Researcher: The target is a bacterial coiled coil domain-containing protein, with this sequence: MSDKQAYEKKLEAQIDEWNADIDKLKAQAKKASADAEADHEKEIDKLESRRDDMKEKLDELKSASEDAWEDIKDGAESAWSSMSDAVSSAASRF

The starting design is an 87-residue minibinder: SLRERALAALDRARREHSGDSPADREVREQIDKLREAYAEMPDERFRDLAQIALRAVARYGEFNDDPRVRESLARIVAELERILASQ

Predicted starting complex, target first:
């Protein structure tokens, strides 16, 4: 397996883990007060949007040449850090 | 309280990574993110929400290319998981 293909599989697995994190936050939203539920749904929508942005980065990575993929890798790592921050921030507000 | 013990553990970990290396700075950034989040979480759901945030940091650490960052974050995560599992 090439380094590029190994990185692609890491991103795929991480997207699956973010889906699990989002599901846990949805369960926490149901435990919150009804007044807070709409705000929590907006936070969850933002997380889903960021997860979708990472899926676009994965597609870009898959279509990139071996010469160009390391430039895309840097963008994916930045998006990874941004998503980790977003999950922690959202959890603090639930 | 559980929150106070978790925050104290994060404060100790931050002091252990006070150096100027890029790895120390990156680990401190993740510690500070958890400290801020843990301070703001509601008491009644603290354990579950704290675990969600902790797992996000754990995943960041596992994805990181720097083995020093991976090892430091893994130790911090393990300590916090023990605290969050306690009464």

Where do they meet?

Modeller: The structures and the direction of every change in binding are computed predictions, with no measurement to confirm them. The binder lays its third helix along a mostly helical site. Binder Leu49 rests against target Gln28, Ala91 and Phe94, Ile52 against target Lys24 and Leu25, and Ala53 and Ala56 against target Ser88 and Val87. Around them, binder Lys33, Asp48 and Arg59 form salt bridges with target Asp85, Lys31 and Glu17, respectively.

Researcher: Call the best design so far the parent. What do Glu26Lys, Arg45Glu and Tyr60Leu do to the starting one?

Modeller: They are expected to reduce affinity. In the parent, binder Arg45 reaches from a loop to lie against target Lys31 and Ala32 and hydrogen bond to the Phe94 backbone. Binder Tyr60 touches target Ser81, while Glu26 has no steady partner. The new design has no reliable binding arrangement. Losing the arginine's contacts may contribute, but the swaps cannot be separated.

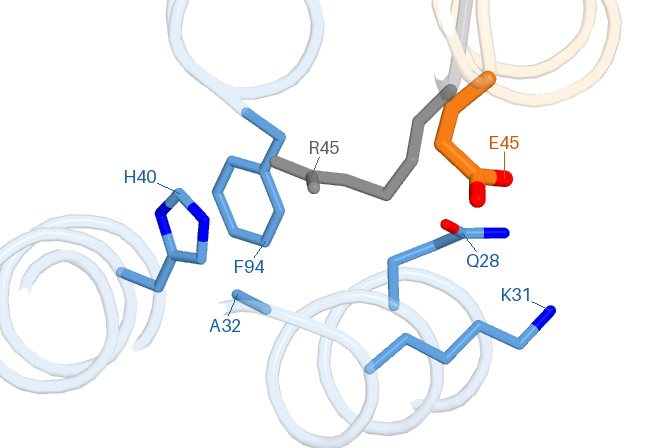
Arg45Glu, with the old side chain gray, the new one orange, and target residues including Lys31, Ala32 and Phe94 blue. Only one of the repeated predictions is pictured each time, with dashes for its possible hydrogen bonds; the description keeps to bonds found in a majority of the models.

Researcher: What about Val77Ser?

Modeller: Predicted affinity is about the same, so the parent stays. This position is in the binder's fourth helix, where neither side chain keeps contact with the target.

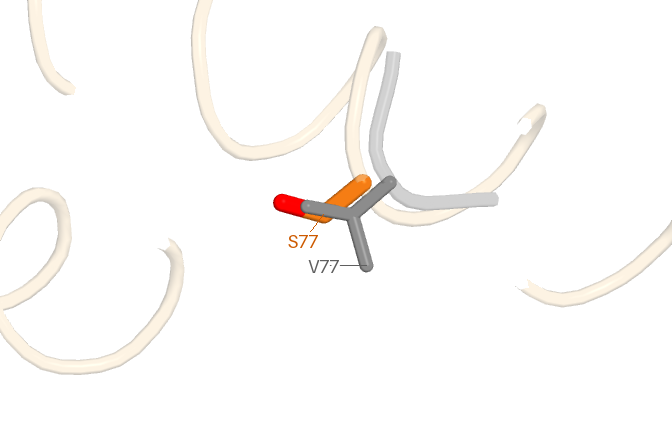
Val77Ser, with no target residue near enough to draw.

Researcher: And Lys33Arg, Asp48Gln and Tyr60Asn?

Modeller: The set is computed to be roughly neutral and is not kept. Binder Arg33 preserves the salt bridge to target Asp85. Binder Gln48 gives up the bridge to target Lys31 and the hydrogen bond to Gln28, and binder Phe63 leaves target Glu77. However, binder Asn60 bonds to the backbone of target Ser81 and also touches Ser84, so gains may offset losses.

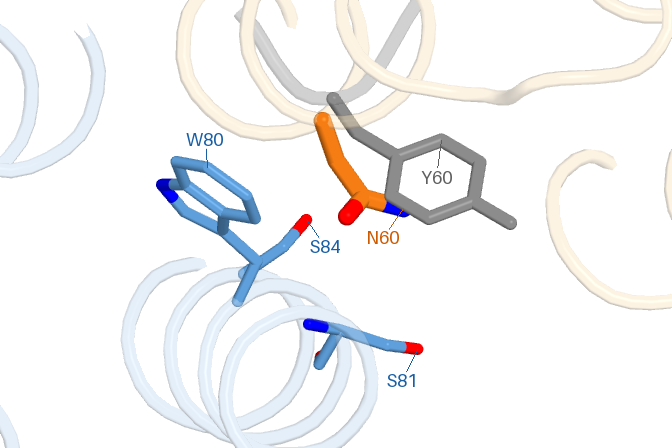
Tyr60Asn beside target Trp80, Ser81 and Ser84.

Researcher: How does Val57Leu fare?

Modeller: It is expected to leave affinity essentially unchanged, and the parent stands. The valine, in the binder's third helix, only grazes target Ser84 and Ser88, and leucine grazes just Ser84. Binder Arg45 loses contact with target Ala32, and binder Asp48 its hydrogen bond to target Gln28, at no apparent cost.

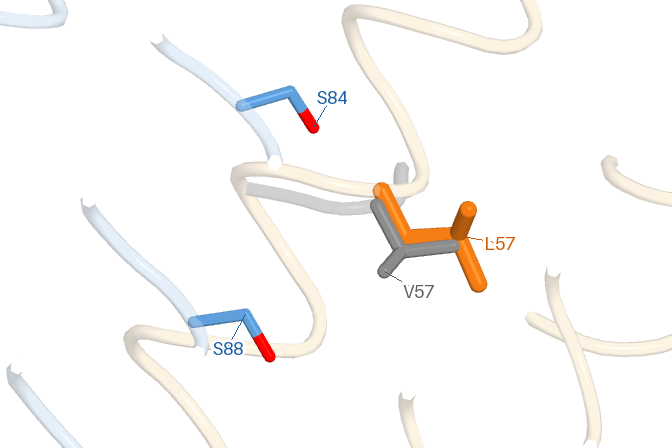
Val57Leu near target Ser84 and Ser88.

Researcher: What comes of Glu40Asp, Ala56Val and Arg59Glu?

Modeller: They are computed to be strongly unfavorable, and no dependable complex emerges. Binder Arg59 pairs with target Glu17 in the parent, so glutamate could turn attraction into repulsion. Valine may also crowd the spot where binder Ala56 meets target Ser84 and Val87. Binder Glu40 only brushes target Ser92, making it a less obvious suspect.

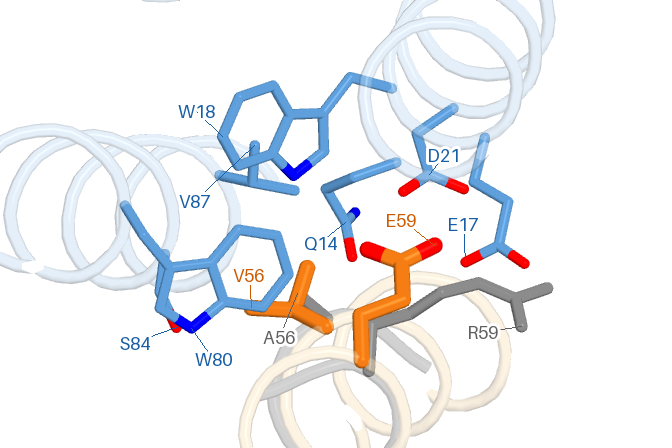
Arg59Glu and Ala56Val among target residues including Gln14, Glu17, Ser84 and Val87.

Researcher: And Lys33Asp alone?

Modeller: That swap is expected to reduce affinity, and the binder's placement becomes uncertain. The lysine reaches from the second helix to target Asp85, so aspartate would put two acids together. Since arginine keeps the salt bridge in a neutral design, positive charge seems to be what this position needs.

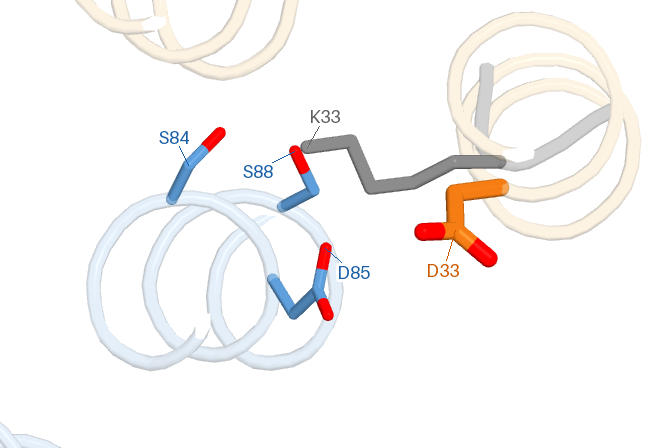
Lys33Asp opposite target Ser84, Asp85 and Ser88.

Researcher: What does Pro42Val do?

Modeller: It is expected to enhance affinity, and this design becomes the parent. The proline, in a binder loop, rests on target Phe94, which valine hardly reaches. Binder Tyr60 gains contact with target Ser84, binder Phe63 replaces Arg59 against target Gln14, and binder Asp48 loses its hydrogen bond to target Gln28. These contacts do not clearly explain the gain, though removing proline may let the loop settle differently.

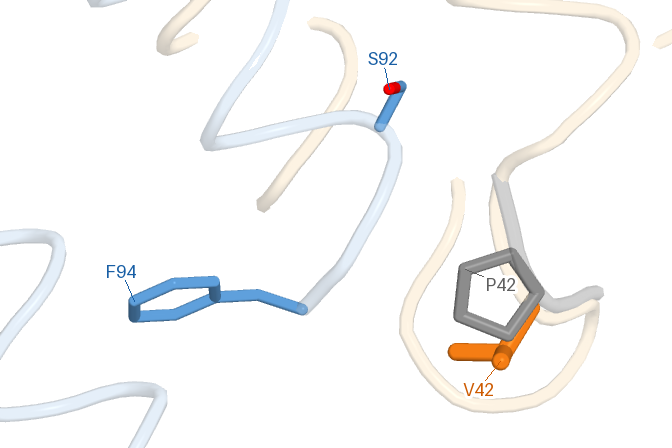
Pro42Val near target Ser92 and Phe94.

Researcher: How about Ala37His, Glu40Gln and Val57Leu?

Modeller: Together they are computed to be favorable, and all three pass into the parent. In the binder's second helix, Ala37 scarcely reaches the target, whereas histidine lies against target Ser88, Ser89 and Ser92. Binder Gln40 keeps the hydrogen bond that glutamate makes to target Ser92 in the parent, and Leu57 remains peripheral. Binder Arg45 also gains a bond to target Gln28. A polar ring plausibly suits the serine patch, but this design does not isolate it.

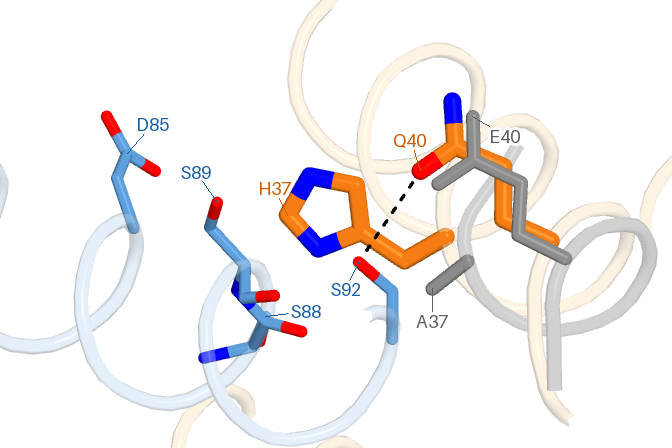
Ala37His and Glu40Gln beside target Asp85, Ser88, Ser89 and Ser92.

Researcher: What happens with Arg45Tyr, Leu49Lys and Arg59Asp?

Modeller: They are expected to reduce affinity sharply, with no trustworthy bound structure. The parent suggests several reasons. Tyrosine is unlikely to reproduce the arginine's bonds to target Gln28 and Phe94, lysine brings charge to the nonpolar patch at target Ala91 and Phe94, and aspartate would face the acidic target Glu17.

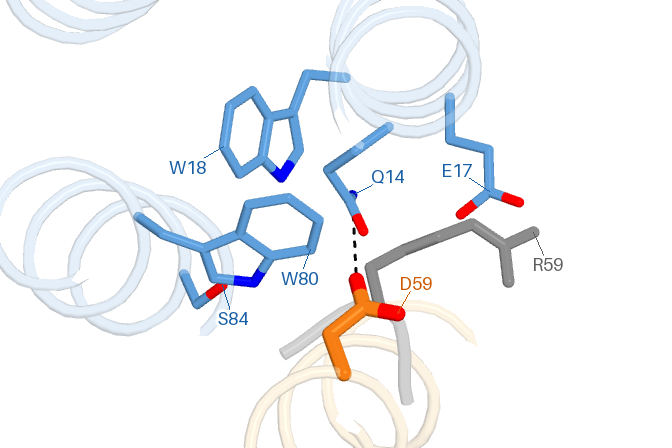
Arg59Asp with target residues including Gln14, Glu17 and Trp18.

Researcher: And Ala53Val?

Modeller: This is computed to be unfavorable. Both side chains sit against target Ser88, but their surroundings shift. Binder His37, Met41 and Ala56 lose contact with target Ser89, Ala91 and Val87, respectively. New contacts, including a hydrogen bond from binder His37 to target Ser92, apparently do not compensate. The extra bulk may disturb how the helices fit together.

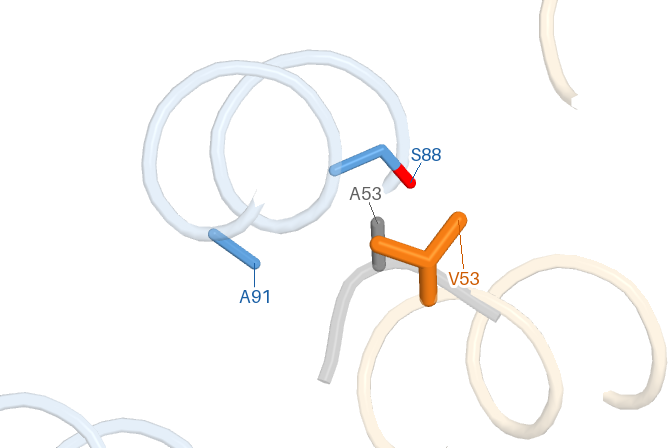
Ala53Val facing target Ser88 and Ala91.

Researcher: What does Arg45Ile do on its own?

Modeller: It is expected to reduce affinity greatly, and the binder can no longer be placed with confidence. Arginine lies along target Lys31 and Ala32 while hydrogen bonding to target Gln28 and the Phe94 backbone. Isoleucine is shorter and its side chain cannot donate hydrogen bonds, which suggests that the arginine's reach and polar tip anchor this loop.

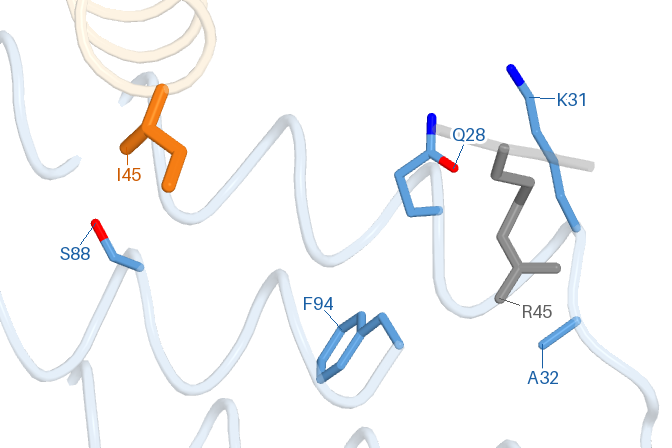
Arg45Ile laid onto the parent's pose, near target Gln28, Lys31, Ala32 and Phe94.

Researcher: And Val42Thr, Arg45His and Asp48Glu?

Modeller: That combination is computed to be highly unfavorable. Binder His45 merely brushes target Gln28, losing the arginine's network. Binder Glu48 hydrogen bonds to target Gln28 but lacks the salt bridge to Lys31, and binder Leu49 comes away from that glutamine. Binder Thr42 is as marginal as valine, so the damage probably centers on positions 45 and 48.

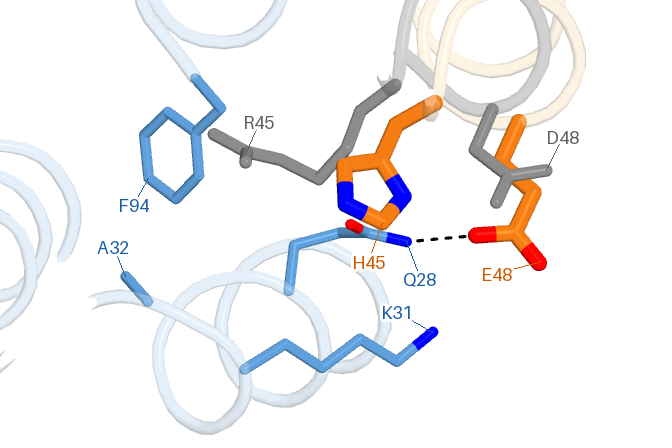
Arg45His and Asp48Glu beside target Gln28, Lys31, Ala32 and Phe94.

Researcher: What about Met41Phe, Tyr60Asp and Glu62Lys?

Modeller: These are expected to reduce affinity substantially, and they leave no credible complex to inspect. In the parent, binder Met41 fits against target Ala91 and Ser92, Tyr60 covers target Ser81 and Ser84, and Glu62 has a backbone hydrogen bond with target Lys10. A rigid ring may fit worse than flexible methionine, and aspartate adds charge near an acidic stretch of the target, but the cause is unresolved.

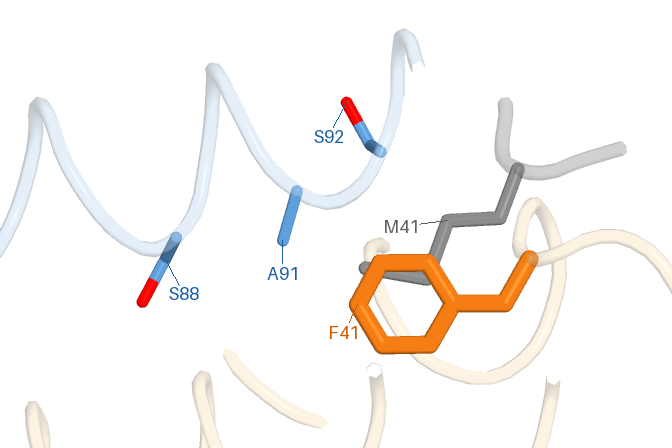
Met41Phe near target Ser88, Ala91 and Ser92.

Researcher: How do Arg59Ala, Phe63Met and Leu73Phe fare?

Modeller: They are expected to enhance affinity, and the design takes over as parent. Binder Ala59 gives up the salt bridge to target Glu17 but makes a backbone hydrogen bond with target Trp80. Binder Arg55 now lies against target Glu17 and Asp21, gaining a bridge to the latter, which may make Arg59 dispensable. Binder Met63 keeps target Glu77 and Trp80, adds Ser81, and releases Tyr7, Lys10 and Leu11. Binder position 73 has no steady target contact either way. No single swap can take the credit.

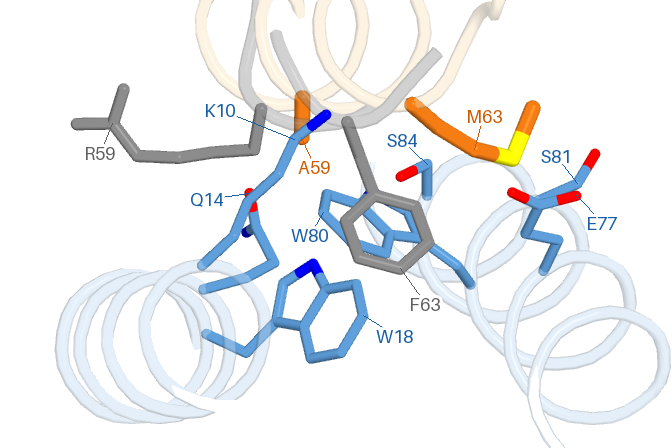
Phe63Met and Arg59Ala among target residues including Lys10, Glu77, Trp80 and Ser81.

Researcher: What does His37Ala do?

Modeller: The reversal is computed to be very unfavorable. Alanine only skims the target serines that histidine covers, and the hydrogen bond to target Ser92 disappears. Binder Asp48 also loses its links to target Gln28 and Lys31. This isolates binder His37 as important in this parent, perhaps because it steadies the wider interface as well as filling its own patch.

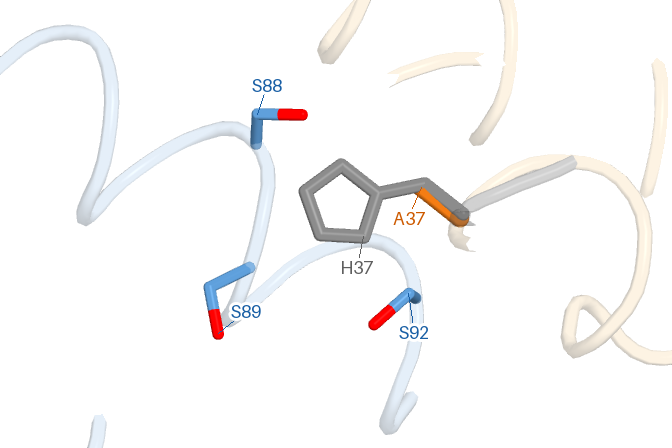
His37Ala opposite target Ser88, Ser89 and Ser92.

Researcher: And Ala56Ile?

Modeller: It is expected to reduce affinity severely, with no well-defined docking. Binder Ala56 nestles against target Ser84, Val87 and Ser88. A space that suits a methyl group probably cannot take a side chain that branches next to the backbone, which also fits the earlier design containing Ala56Val.

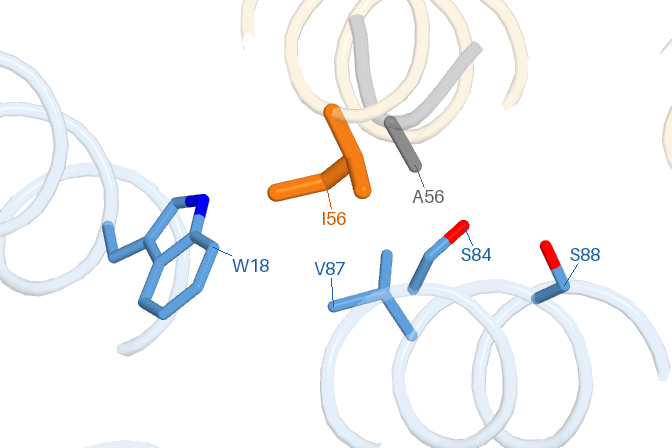
Ala56Ile among target Trp18, Ser84, Val87 and Ser88.

Researcher: What comes of Arg45His, Leu49Phe and Tyr60Gln?

Modeller: The design is computed to be strongly unfavorable. Binder Phe49 adds contact with target Lys24 and Leu25, and binder Gln60 hydrogen bonds to target Asp85. Yet binder His45 holds only target Gln28, binder Lys33 and Asp48 lose their salt bridges, and binder Arg55 approaches the like-charged target Lys24. The added packing seems a poor trade for these polar interactions.

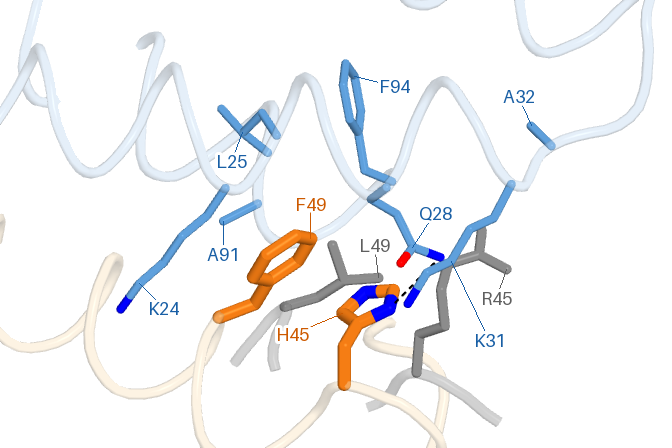
Leu49Phe and Arg45His with target residues including Lys24, Leu25, Gln28 and Phe94.

Researcher: How about Ala56Glu?

Modeller: This swap is expected to reduce affinity, though less than isoleucine. Glutamate hydrogen bonds to target Trp18 and Ser84, but loses the alanine's contact with Ser88 and comes close to the negative Asp21. Its flexibility may let it fit where isoleucine cannot, while repulsion and the cost of burying a charge could outweigh the new bonds.

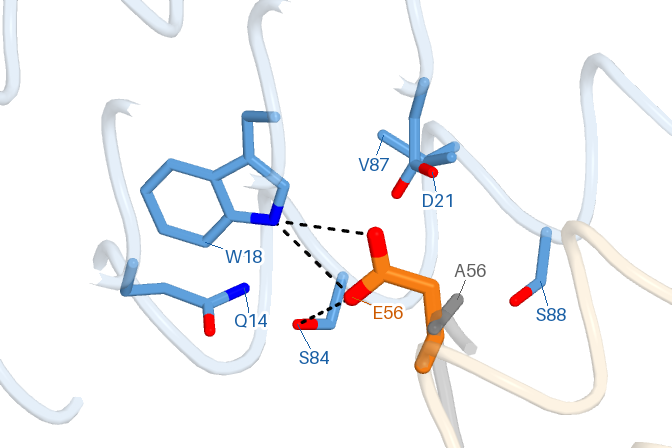
Ala56Glu with target residues including Trp18, Asp21, Ser84 and Val87.

Researcher: And Leu49Ile, Arg55Met and Glu62Tyr?

Modeller: They are computed to be highly unfavorable, leaving the bound arrangement uncertain. Methionine cannot replace the salt bridges from binder Arg55 to target Glu17 and Asp21. Isoleucine changes the shape presented to target Ala91 and Phe94, and tyrosine removes an acid near target Lys10. Any of these could contribute.

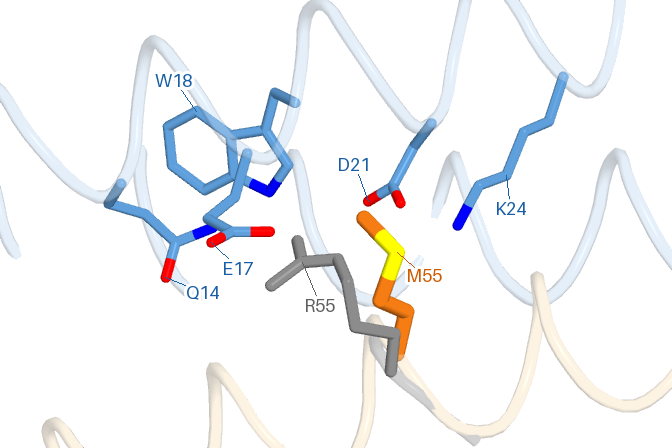
Arg55Met laid onto the parent's pose, near target Glu17, Asp21 and Lys24.

Researcher: Which design comes out best overall?

Modeller: The current parent, carrying Ala37His, Glu40Gln, Pro42Val, Val57Leu, Arg59Ala, Phe63Met and Leu73Phe. Together these are expected to enhance affinity greatly over the start, and the predicted interface is confident. Its sequence is: SLRERALAALDRARREHSGDSPADREVREQIDKLREHYAQMVDERFRDLAQIALRALAAYGEMNDDPRVRESFARIVAELERILASQ

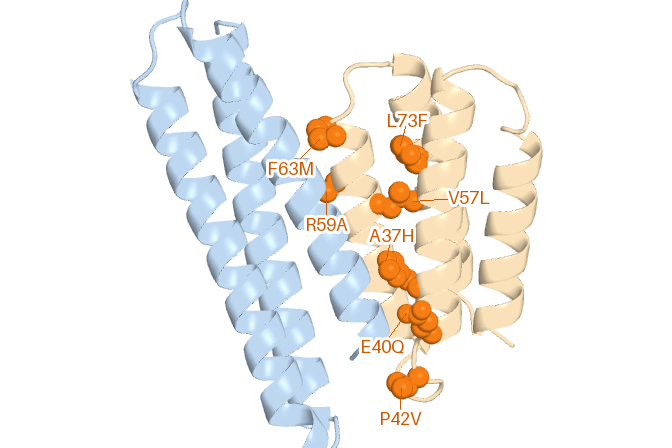
The whole final complex, with the target pale blue, the binder pale orange, and side chains that differ from the start as orange spheres.

Researcher: So what does this target want from a binder?

Modeller: The predictions favor a closely fitting helix held by polar anchors. Single swaps support histidine at binder position 37 against the target's serine patch, arginine at 45 reaching target Gln28 and the Phe94 backbone, and a positive charge at 33 facing target Asp85. They also favor alanine at binder positions 53 and 56, where there seems to be little room.

With less direct evidence, the predictions favor nonpolar packing from binder Met41, Leu49, Ile52 and Met63, with binder Asp48 paired to target Lys31 and binder Arg55 to target Glu17 and Asp21. Valine is preferred to proline at binder position 42, for unclear reasons. The predictions argue against enlarging 53 or 56, shrinking His37, replacing Arg45, or placing acids at 33, 56 and probably 59, where the target already presents negative charge.